# Fitting a helical minibinder to a bacterial C_GCAxxG_C_C family protein

How does a binder grip a surface that mixes greasy side chains with polar and charged ones? This site on a bacterial C_GCAxxG_C_C family protein places leucine, phenylalanine and proline among serines, asparagines and glutamates. A binder has to cover the nonpolar parts while compensating any polar group it takes away from water.

Target sequence: MNHEEKALTYFSNNFNCAQAVFASFAPDFGIDEELALKLATELGGGARCGQLCGAVSGALMVLGLKYGNSHSGDKEEISKAISVAVEFNKRFCERNNSVVCKELLGYDLSIPEQNKKIREKNLFTSICPKMVEDATEIVEQLLTETDNQ

Starting binder, 66 residues: GSEEEKEKEKKKLQKKQIKLWRKAHRLHRELDKSDDEDEKAELGKKIAEVQQEIKENMQKMYDLAN

Computed backbone of the complex, before any changes:
Amino acid sequence: MNHEEKALTYFSNNFNCAQAVFASFAPDFGIDEELALKLATELGGGARCGQLCGAVSGALMVLGLKYGNSHSGDKEEISKAISVAVEFNKRFCERNNSVVCKELLGYDLSIPEQNKKIREKNLFTSICPKMVEDATEIVEQLLTETDNQ
Amino acid sequence: GSEEEKEKEKKKLQKKQIKLWRKAHRLHRELDKSDDEDEKAELGKKIAEVQQEIKENMQKMYDLAN
């Protein structure tokens, strides 16, 4: 099963969009499923406040596993990590016009009346799966392109 | 048994759900790239049909769990 199918399977199993994206790649980096799901839990729902899309958060966590800065003062690592994150956000916005959950849904899920509208319009199931798949595809692209450099 | 049959049906519905989500995504990409009004209208109708299938499949998965 490819990463996109894995991510959508997690999402169909009631895991949030950050969990779906991150857990689909985490085993490739030696991180077991339970730990991956726990680490991403609180990034759903735009960090529970309609902010950064959970699928974007999960994708940035994957990119961090590969290109993240782990050595103090290493300017080359830092520059690489930032450039990959900026490129991810650019591509995601090109497809979806925003990286912000409440902008993607058109409503702020942290406000009860607006959350009710999201559910009435089925936006969690008509919009969020596309965000999960787009984020996963962009991570795949960047992992392939950056490895060739 | 009965639990085995429920798990098999759950996996069947999940596979269908993923196919429908990916179909909707492909149709949205085609719509975003199109400059032809007739093509846009036809794609919009296909997207609406897929969204209805998604809703029905989600209801089946909910009913199976409850």
């Amino acid at each position: 099963m490819n990463h996109e199918e894995k991510a959508l399977t997690y999402f169909s199993n009631n895991f949030n969009c950050a969990q779906a994206v991150f857990a689909s790649f985490a085993p490739d980096f030696g991180i077991d499923e339970e730990l991956a799901l726990k680490l991403a839990t609180e990034l759903g729902g735009g960090a529970r406040c309609g902010q950064l899309c959970g699928a974007v958060s999960g994708a940035l966590m994957v990119l961090g596993l590969k290109y993240g800065n782990s050595h103090s003062g290493d300017k080359e690592e830092i520059s690489k990590a930032i450039s990959v994150a900026v490129e991810f956000n650019k591509r995601f916005c090109e497809r979806n016009n925003s990286v912000v959950c409440k902008e993607l849904l058109g409503y702020d899920l942290s406000i009860p009346e607006q959350n009710k509208k999201i559910r009435e319009k089925n936006l969690f199931t008509s919009i969020c799966p596309k965000m999960v798949e787009d984020a996963t595809e962009i991570v795949e692209q960047l992992l392939t392109e950056t490895d060739n450099q | 048994g009965s639990e085995e049959e429920k798990e098999k049906e759950k996996k069947k519905l999940q596979k269908k759900q993923i196919k429908l989500w990916r179909k909707a995504h492909r149709l949205h990409r085609e719509l975003d790239k199109s400059d032809d009004e007739d093509e846009k209208a036809e794609l919009g109708k296909k997207i609406a049909e897929v969204q209805q299938e998604i809703k029905e499949n989600m209801q089946k998965m909910y009913d199976l769990a409850n």

All structures and binding effects here are computed, so experiments might show something different. Mutated positions belong to the binder, and each design is built on, and compared with, the best design so far.

## H to K at position 25

Problem: Does lysine suit this spot on the first helix?

Solution: The design is a poorer predicted binder. H25 packs against target K130 and E133 and hydrogen-bonds to E133. Lysine forms salt bridges with target E133, D134 and E137 but approaches the positive R95. Repulsion or the lost ring may outweigh the new pairs. Histidine stays.

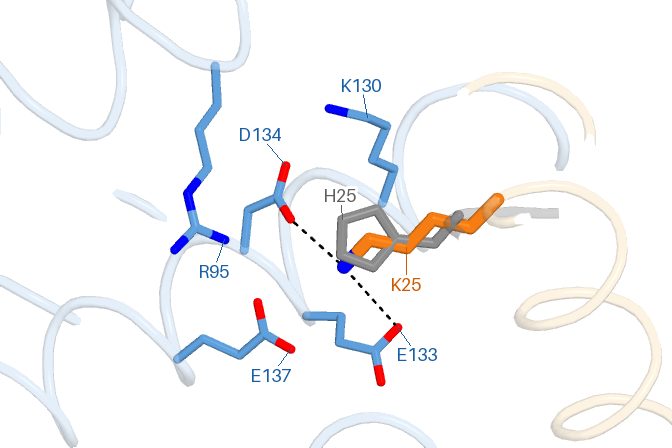
H to K at position 25 near target R95, K130, E133, D134 and E137, with the old side chain gray, the new orange and target residues blue. Only one of the repeated predictions is pictured each time, with dashes for its possible hydrogen bonds; a bond that most other predictions lack is treated as absent in the text.

## W to F at position 21

Problem: What does a smaller aromatic do on the first helix?

Solution: It is predicted to strengthen binding, and is kept. Tryptophan contacts target L8, F11, S12 and P129 and hydrogen-bonds to the T125 backbone. Phenylalanine gives up that bond and L8 but packs on T125. The binder shifts, bringing its H25 and H28 against target S126, so the smaller ring may seat the helix better.

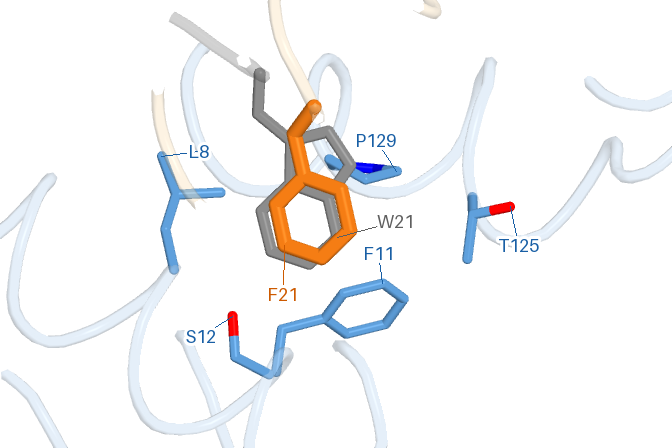
W to F at position 21, with target L8, F11, S12, T125 and P129.

## Q to R at position 17

Problem: Is there room for arginine one turn earlier?

Solution: This is a much poorer predicted binder. Q17 only grazes target S12, and with arginine no reliable complex emerges. A long, charged side chain may be hard to accommodate here. Glutamine stays.

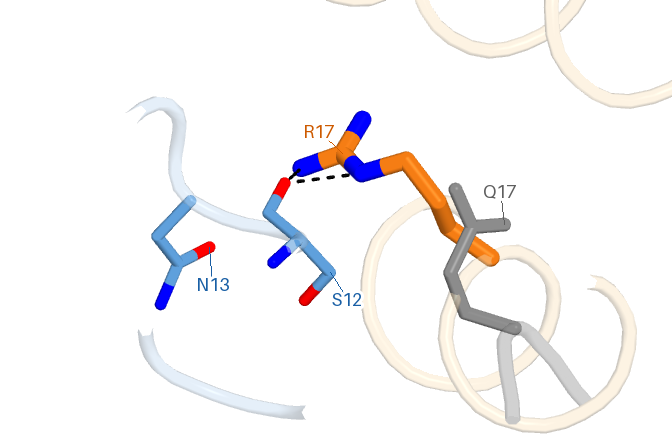
Q to R at position 17, with target S12 and N13.

## H to Y at position 25

Problem: How does tyrosine compare with histidine?

Solution: The mutation is predicted to be helpful and carries forward. Both rings lie against target S126 and K130, so the contacts do not explain the gain. The larger ring may cover that surface more fully.

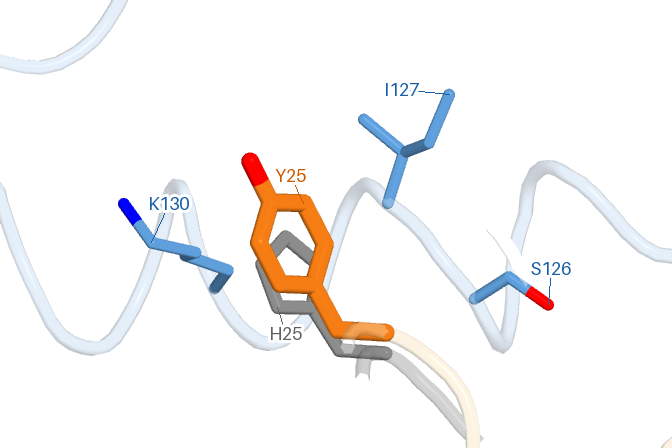
H to Y at position 25, with target S126, I127 and K130.

## Q to K at position 51

Problem: Can an amine replace an amide on the second helix?

Solution: Predicted binding weakens sharply, and lysine is dropped. Q51 rests on target N122 and hydrogen-bonds to T125 and S126, whereas the variant's placement is uncertain. An amide both donates and accepts hydrogen bonds; lysine only donates, which may be the trouble.

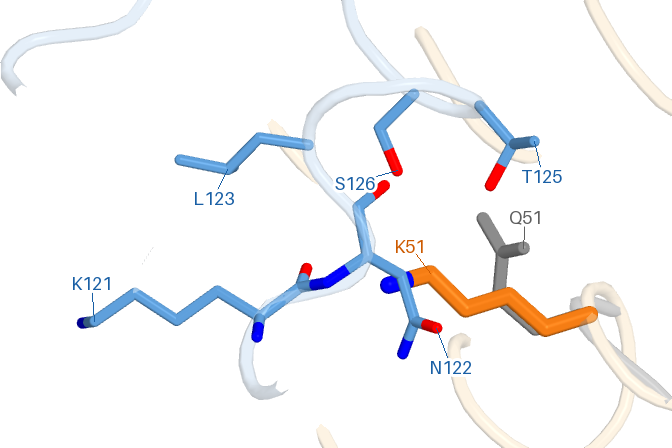
Q to K at position 51, overlaid on the earlier pose, with target N122, T125 and S126.

## F to V at position 21, R to Q at 22, H to Q at 28, I to V at 54

Problem: What follows from trimming side chains on both helices?

Solution: The set is predicted to be very harmful and is discarded. Beforehand, F21 touches target L8 and P129, R22 pairs with E4 and E133, H28 meets S126 and I127, and I54 skims T125. No dependable pose remains, and no single mutation can be blamed.

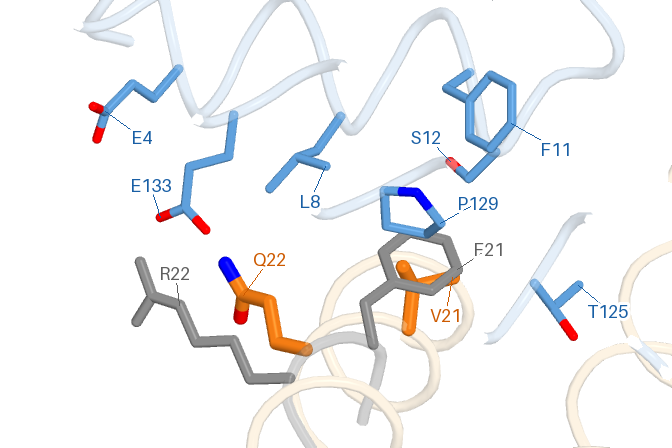
F to V at position 21 and R to Q at 22, with target E4, L8, P129 and E133.

## A to L at position 24, Y to H at 25, H to Y at 28, I to A at 54

Problem: Can the rings trade places while bulk moves between helices?

Solution: The result is a far poorer predicted binder and is set aside. Y25 and H28 cover target S126, I127 and K130, while A24 and I54 lie near T125. The variant cannot be placed with confidence. Reversing the tyrosine gain probably contributes, but the effects are inseparable.

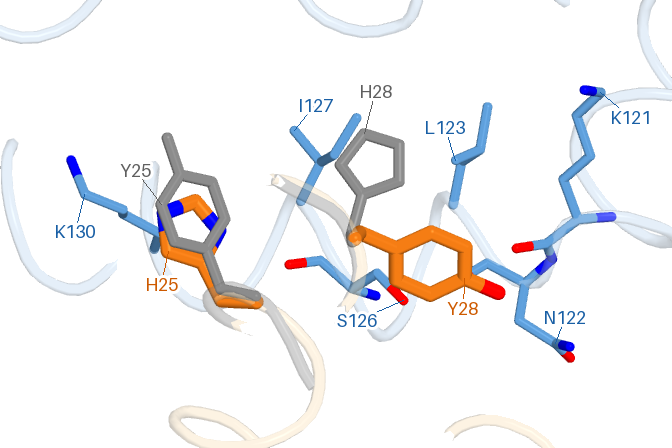
Y to H at position 25 and H to Y at 28, overlaid on the earlier pose, with target S126, I127 and K130.

## R to V at position 22

Problem: Can the first helix take valine in place of arginine?

Solution: This is predicted to weaken binding greatly, so arginine stays. R22 forms salt bridges with target E4 and E133, and the variant has no convincing binding mode. Short, neutral valine cannot pair with glutamates and also favors helices less, either of which could matter.

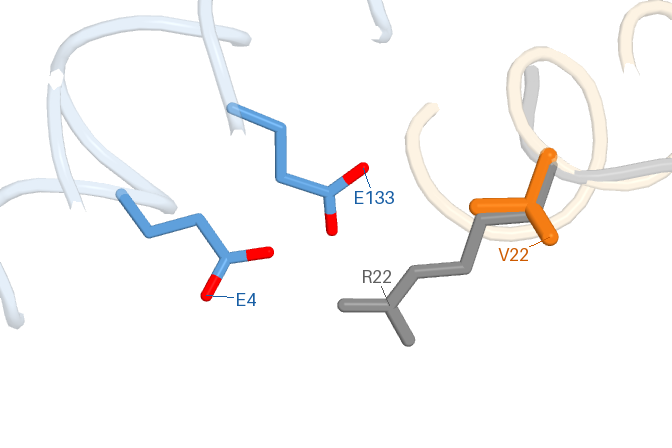
R to V at position 22, overlaid on the earlier pose, with target E4 and E133.

## Q to N at position 14, M to K at 58, M to Q at 61, L to V at 64

Problem: What happens when two methionines turn polar and two other side chains shorten?

Solution: The design is a better predicted binder, and all four mutations carry forward. Binder Q14 only brushes target M1 and T9; asparagine packs on T9 and hydrogen-bonds to N13. Both methionines lean on target S12, whereas K58 hydrogen-bonds to target N14 and Q61 to S12. Position 64 makes no lasting contact either way. Polar partners plausibly suit this polar patch, though the credit belongs to the group.

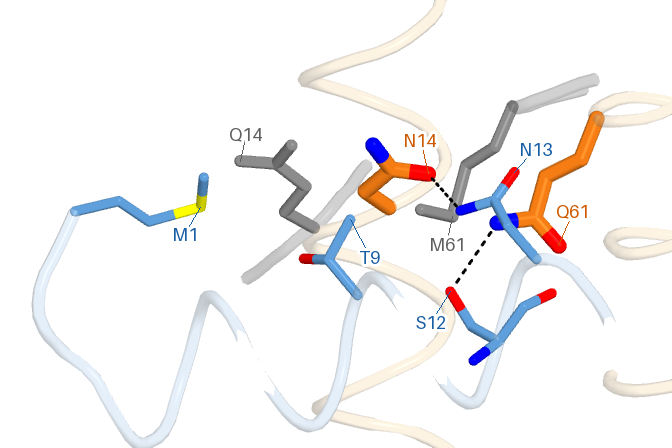
Q to N at position 14 and M to Q at 61, with target M1, T9, S12 and N13.

## I to N at position 18

Problem: Does an amide also suit the next turn of the first helix?

Solution: It is predicted to be strongly harmful and is dropped. I18 packs against target E5 and L8; with asparagine, the docking becomes unreliable. The leucine probably needs a nonpolar partner.

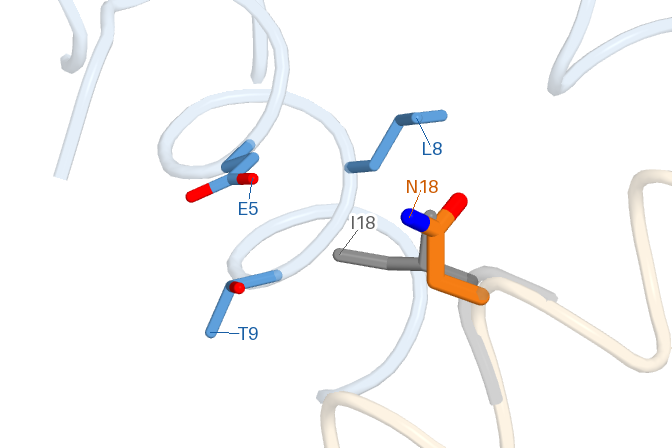
I to N at position 18, overlaid on the earlier pose, with target E5, L8 and T9.

## F to V at position 21, A to R at 24, Q to M at 51, Q to K at 61

Problem: How does the binder respond to a smaller hydrophobe, a methionine and two added charges?

Solution: Predicted binding falls steeply, and nothing is kept. The mutations remove the F21 ring from target F11 and P129, put arginine near T125 and S126, and replace the amides bonding to T125, S126 and S12. Any of these could explain why no trustworthy complex results.

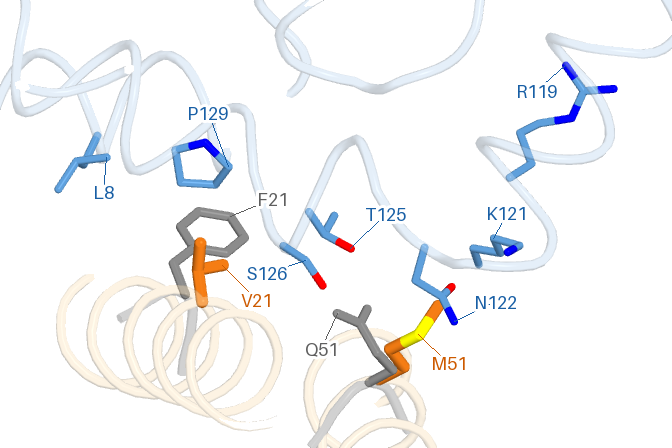
F to V at position 21 and Q to M at 51, overlaid on the earlier pose, with target N122, T125, S126 and P129.

## K to N at position 15, F to L at 21, R to N at 22, Y to D at 25

Problem: Can the first helix trade rings and positive charges for smaller groups?

Solution: This design is a much poorer predicted binder and is abandoned. K15 hardly reaches target E5, but F21 and Y25 supply ring packing and R22 pairs with target E133. The new pose is unresolved. Losing arginine is a suspect, given the valine result, but is not isolated here.

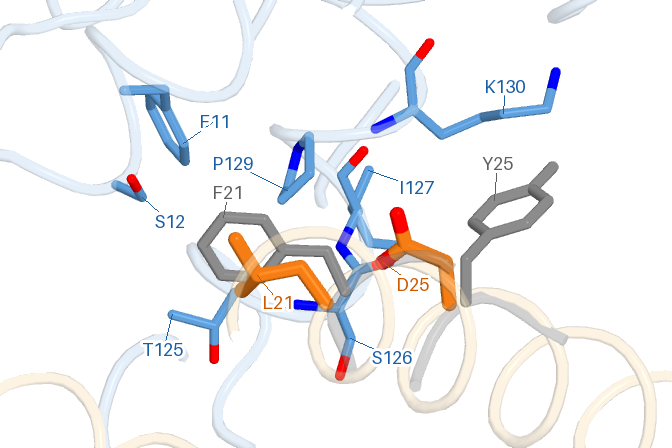
F to L at position 21 and Y to D at 25, overlaid on the earlier pose, with target F11, S126, P129 and K130.

## N to D at position 14, F to W at 21, E to Q at 53, Q to M at 61

Problem: What if tryptophan and methionine return while an acid moves between helices?

Solution: Together they are predicted to weaken binding, and are not kept. Binder D14 hydrogen-bonds to target S12 instead of N13, M61 packs on S12 without glutamine's bond, and position 53 stays clear of the target. W21 adds target L8, but I18 loses target E5 and I54 loses T125. The larger ring may disturb the fit, though it does not act alone.

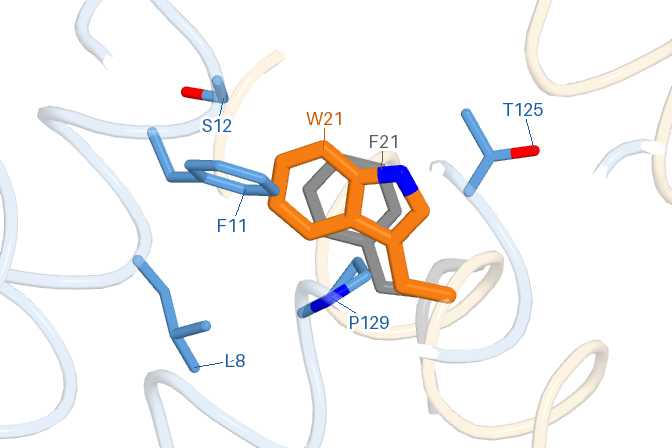
F to W at position 21, with target L8, F11, S12, T125 and P129.

## Y to D at position 62

Problem: What does an acid do near the end of the second helix?

Solution: Aspartate makes a better predicted binder and is kept. Tyrosine has no persistent target contact, while D62 hydrogen-bonds to target N14. A carboxylate is a good acceptor for asparagine's amide, which likely explains the gain.

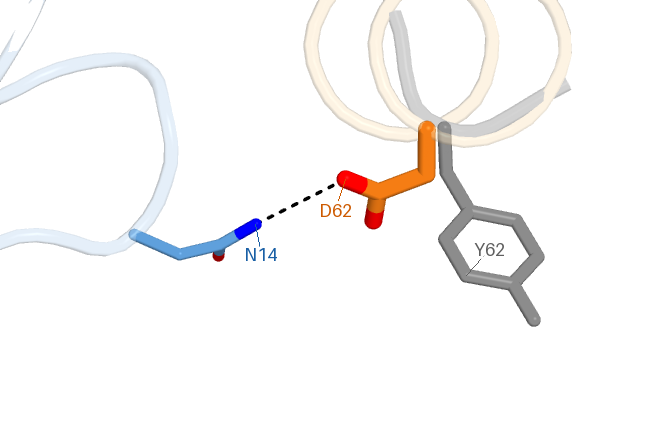
Y to D at position 62, with target N14.

## I to M at position 54

Problem: Are these two hydrophobes interchangeable on the second helix?

Solution: Methionine is predicted to be very harmful, so isoleucine stays. I54 packs against target T125, and the variant finds no well-defined pose. One lost contact hardly explains so much; the branched shape may also support the binder's own packing.

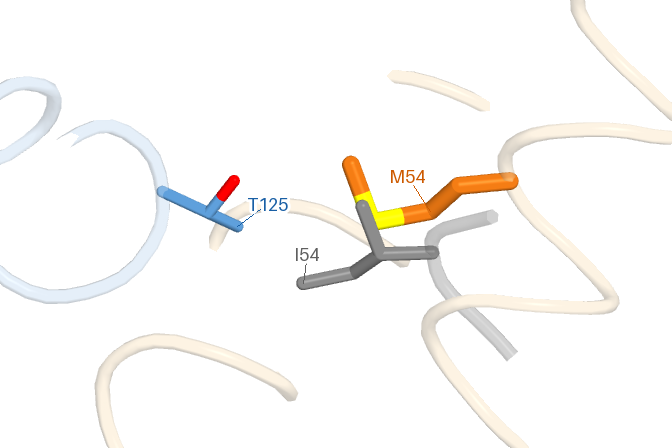
I to M at position 54, with target T125.

## K to M at position 58

Problem: What does restoring this methionine alone do?

Solution: It is predicted to weaken binding, and lysine stays. K58 hydrogen-bonds to target N14, which methionine merely brushes, along with S12. The bonds from binder N14 to target N13 and binder D62 to target N14 also vanish, suggesting an interdependent network.

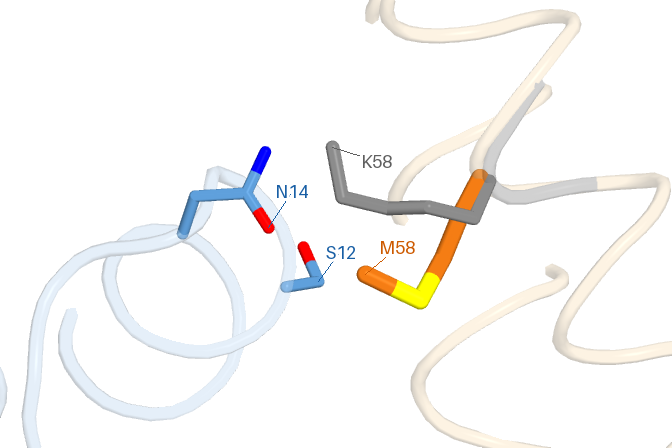
K to M at position 58, with target S12 and N14.

## N to L at position 14

Problem: Can a hydrophobe of similar size replace asparagine?

Solution: Leucine gives a far poorer predicted binder and is dropped. It packs on target E5, giving up T9 and the hydrogen bond to N13, while binder F21 loses target F11 and T125. The asparagine may help hold the helix in register.

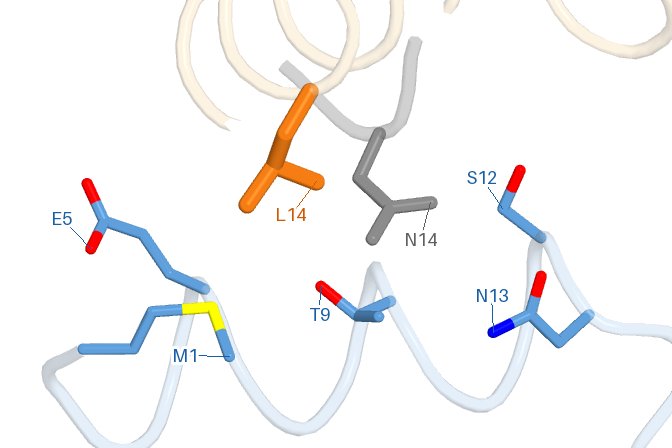
N to L at position 14, with target E5, T9 and N13.

## F to M at position 21

Problem: Can a flexible chain stand in for the ring?

Solution: The mutation is predicted to be harmful, and phenylalanine stays. Methionine keeps target S12 and P129 but loses F11 and T125, and binder Q51 loses its bond to target S126. A flat ring seems to fill this space better.

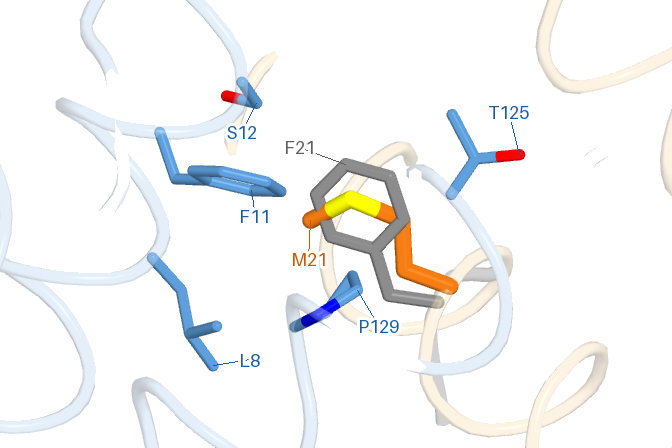
F to M at position 21, with target F11, S12, T125 and P129.

## What this target wants

The best design overall is the one that adds D62. It is a far better predicted binder than the start, with a confidently modelled interface.

Final sequence: GSEEEKEKEKKKLNKKQIKLFRKAYRLHRELDKSDDEDEKAELGKKIAEVQQEIKENKQKQDDVAN

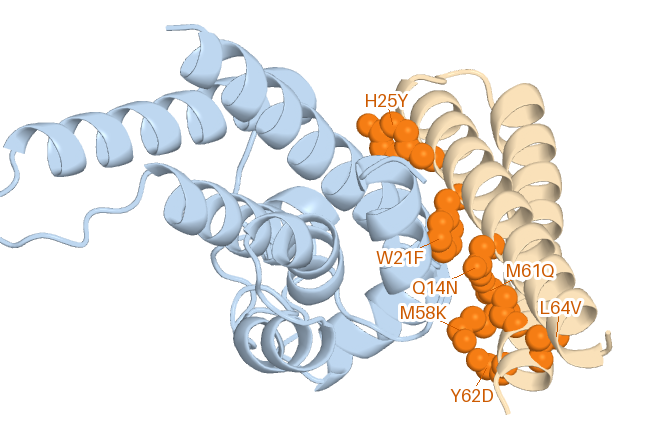
The final complex, with the target pale blue, the binder pale orange and side chains that differ from the start as orange spheres.

The predictions favor a nonpolar center on the binder: F21 against target F11 and P129, I18 against L8, and branched I54 against T125. Beside it, they favor Y25 over target S126 and K130, with H28 next to I127, and a positive R22 paired with target E133.

Around that center, they favor hydrogen-bonding side chains. Binder Q51 meets target T125 and S126, and binder N14 meets target N13. Binder K58 and D62 share target N14, while Q61, tested only in combinations, meets target S12.

They argue against tryptophan or methionine at 21, a polar residue at 18, methionine at 54, and hydrophobes at 14, 22 or 58. They also disfavor new positive charges at 17, 25 or 51, even where, as at 25, these add salt bridges.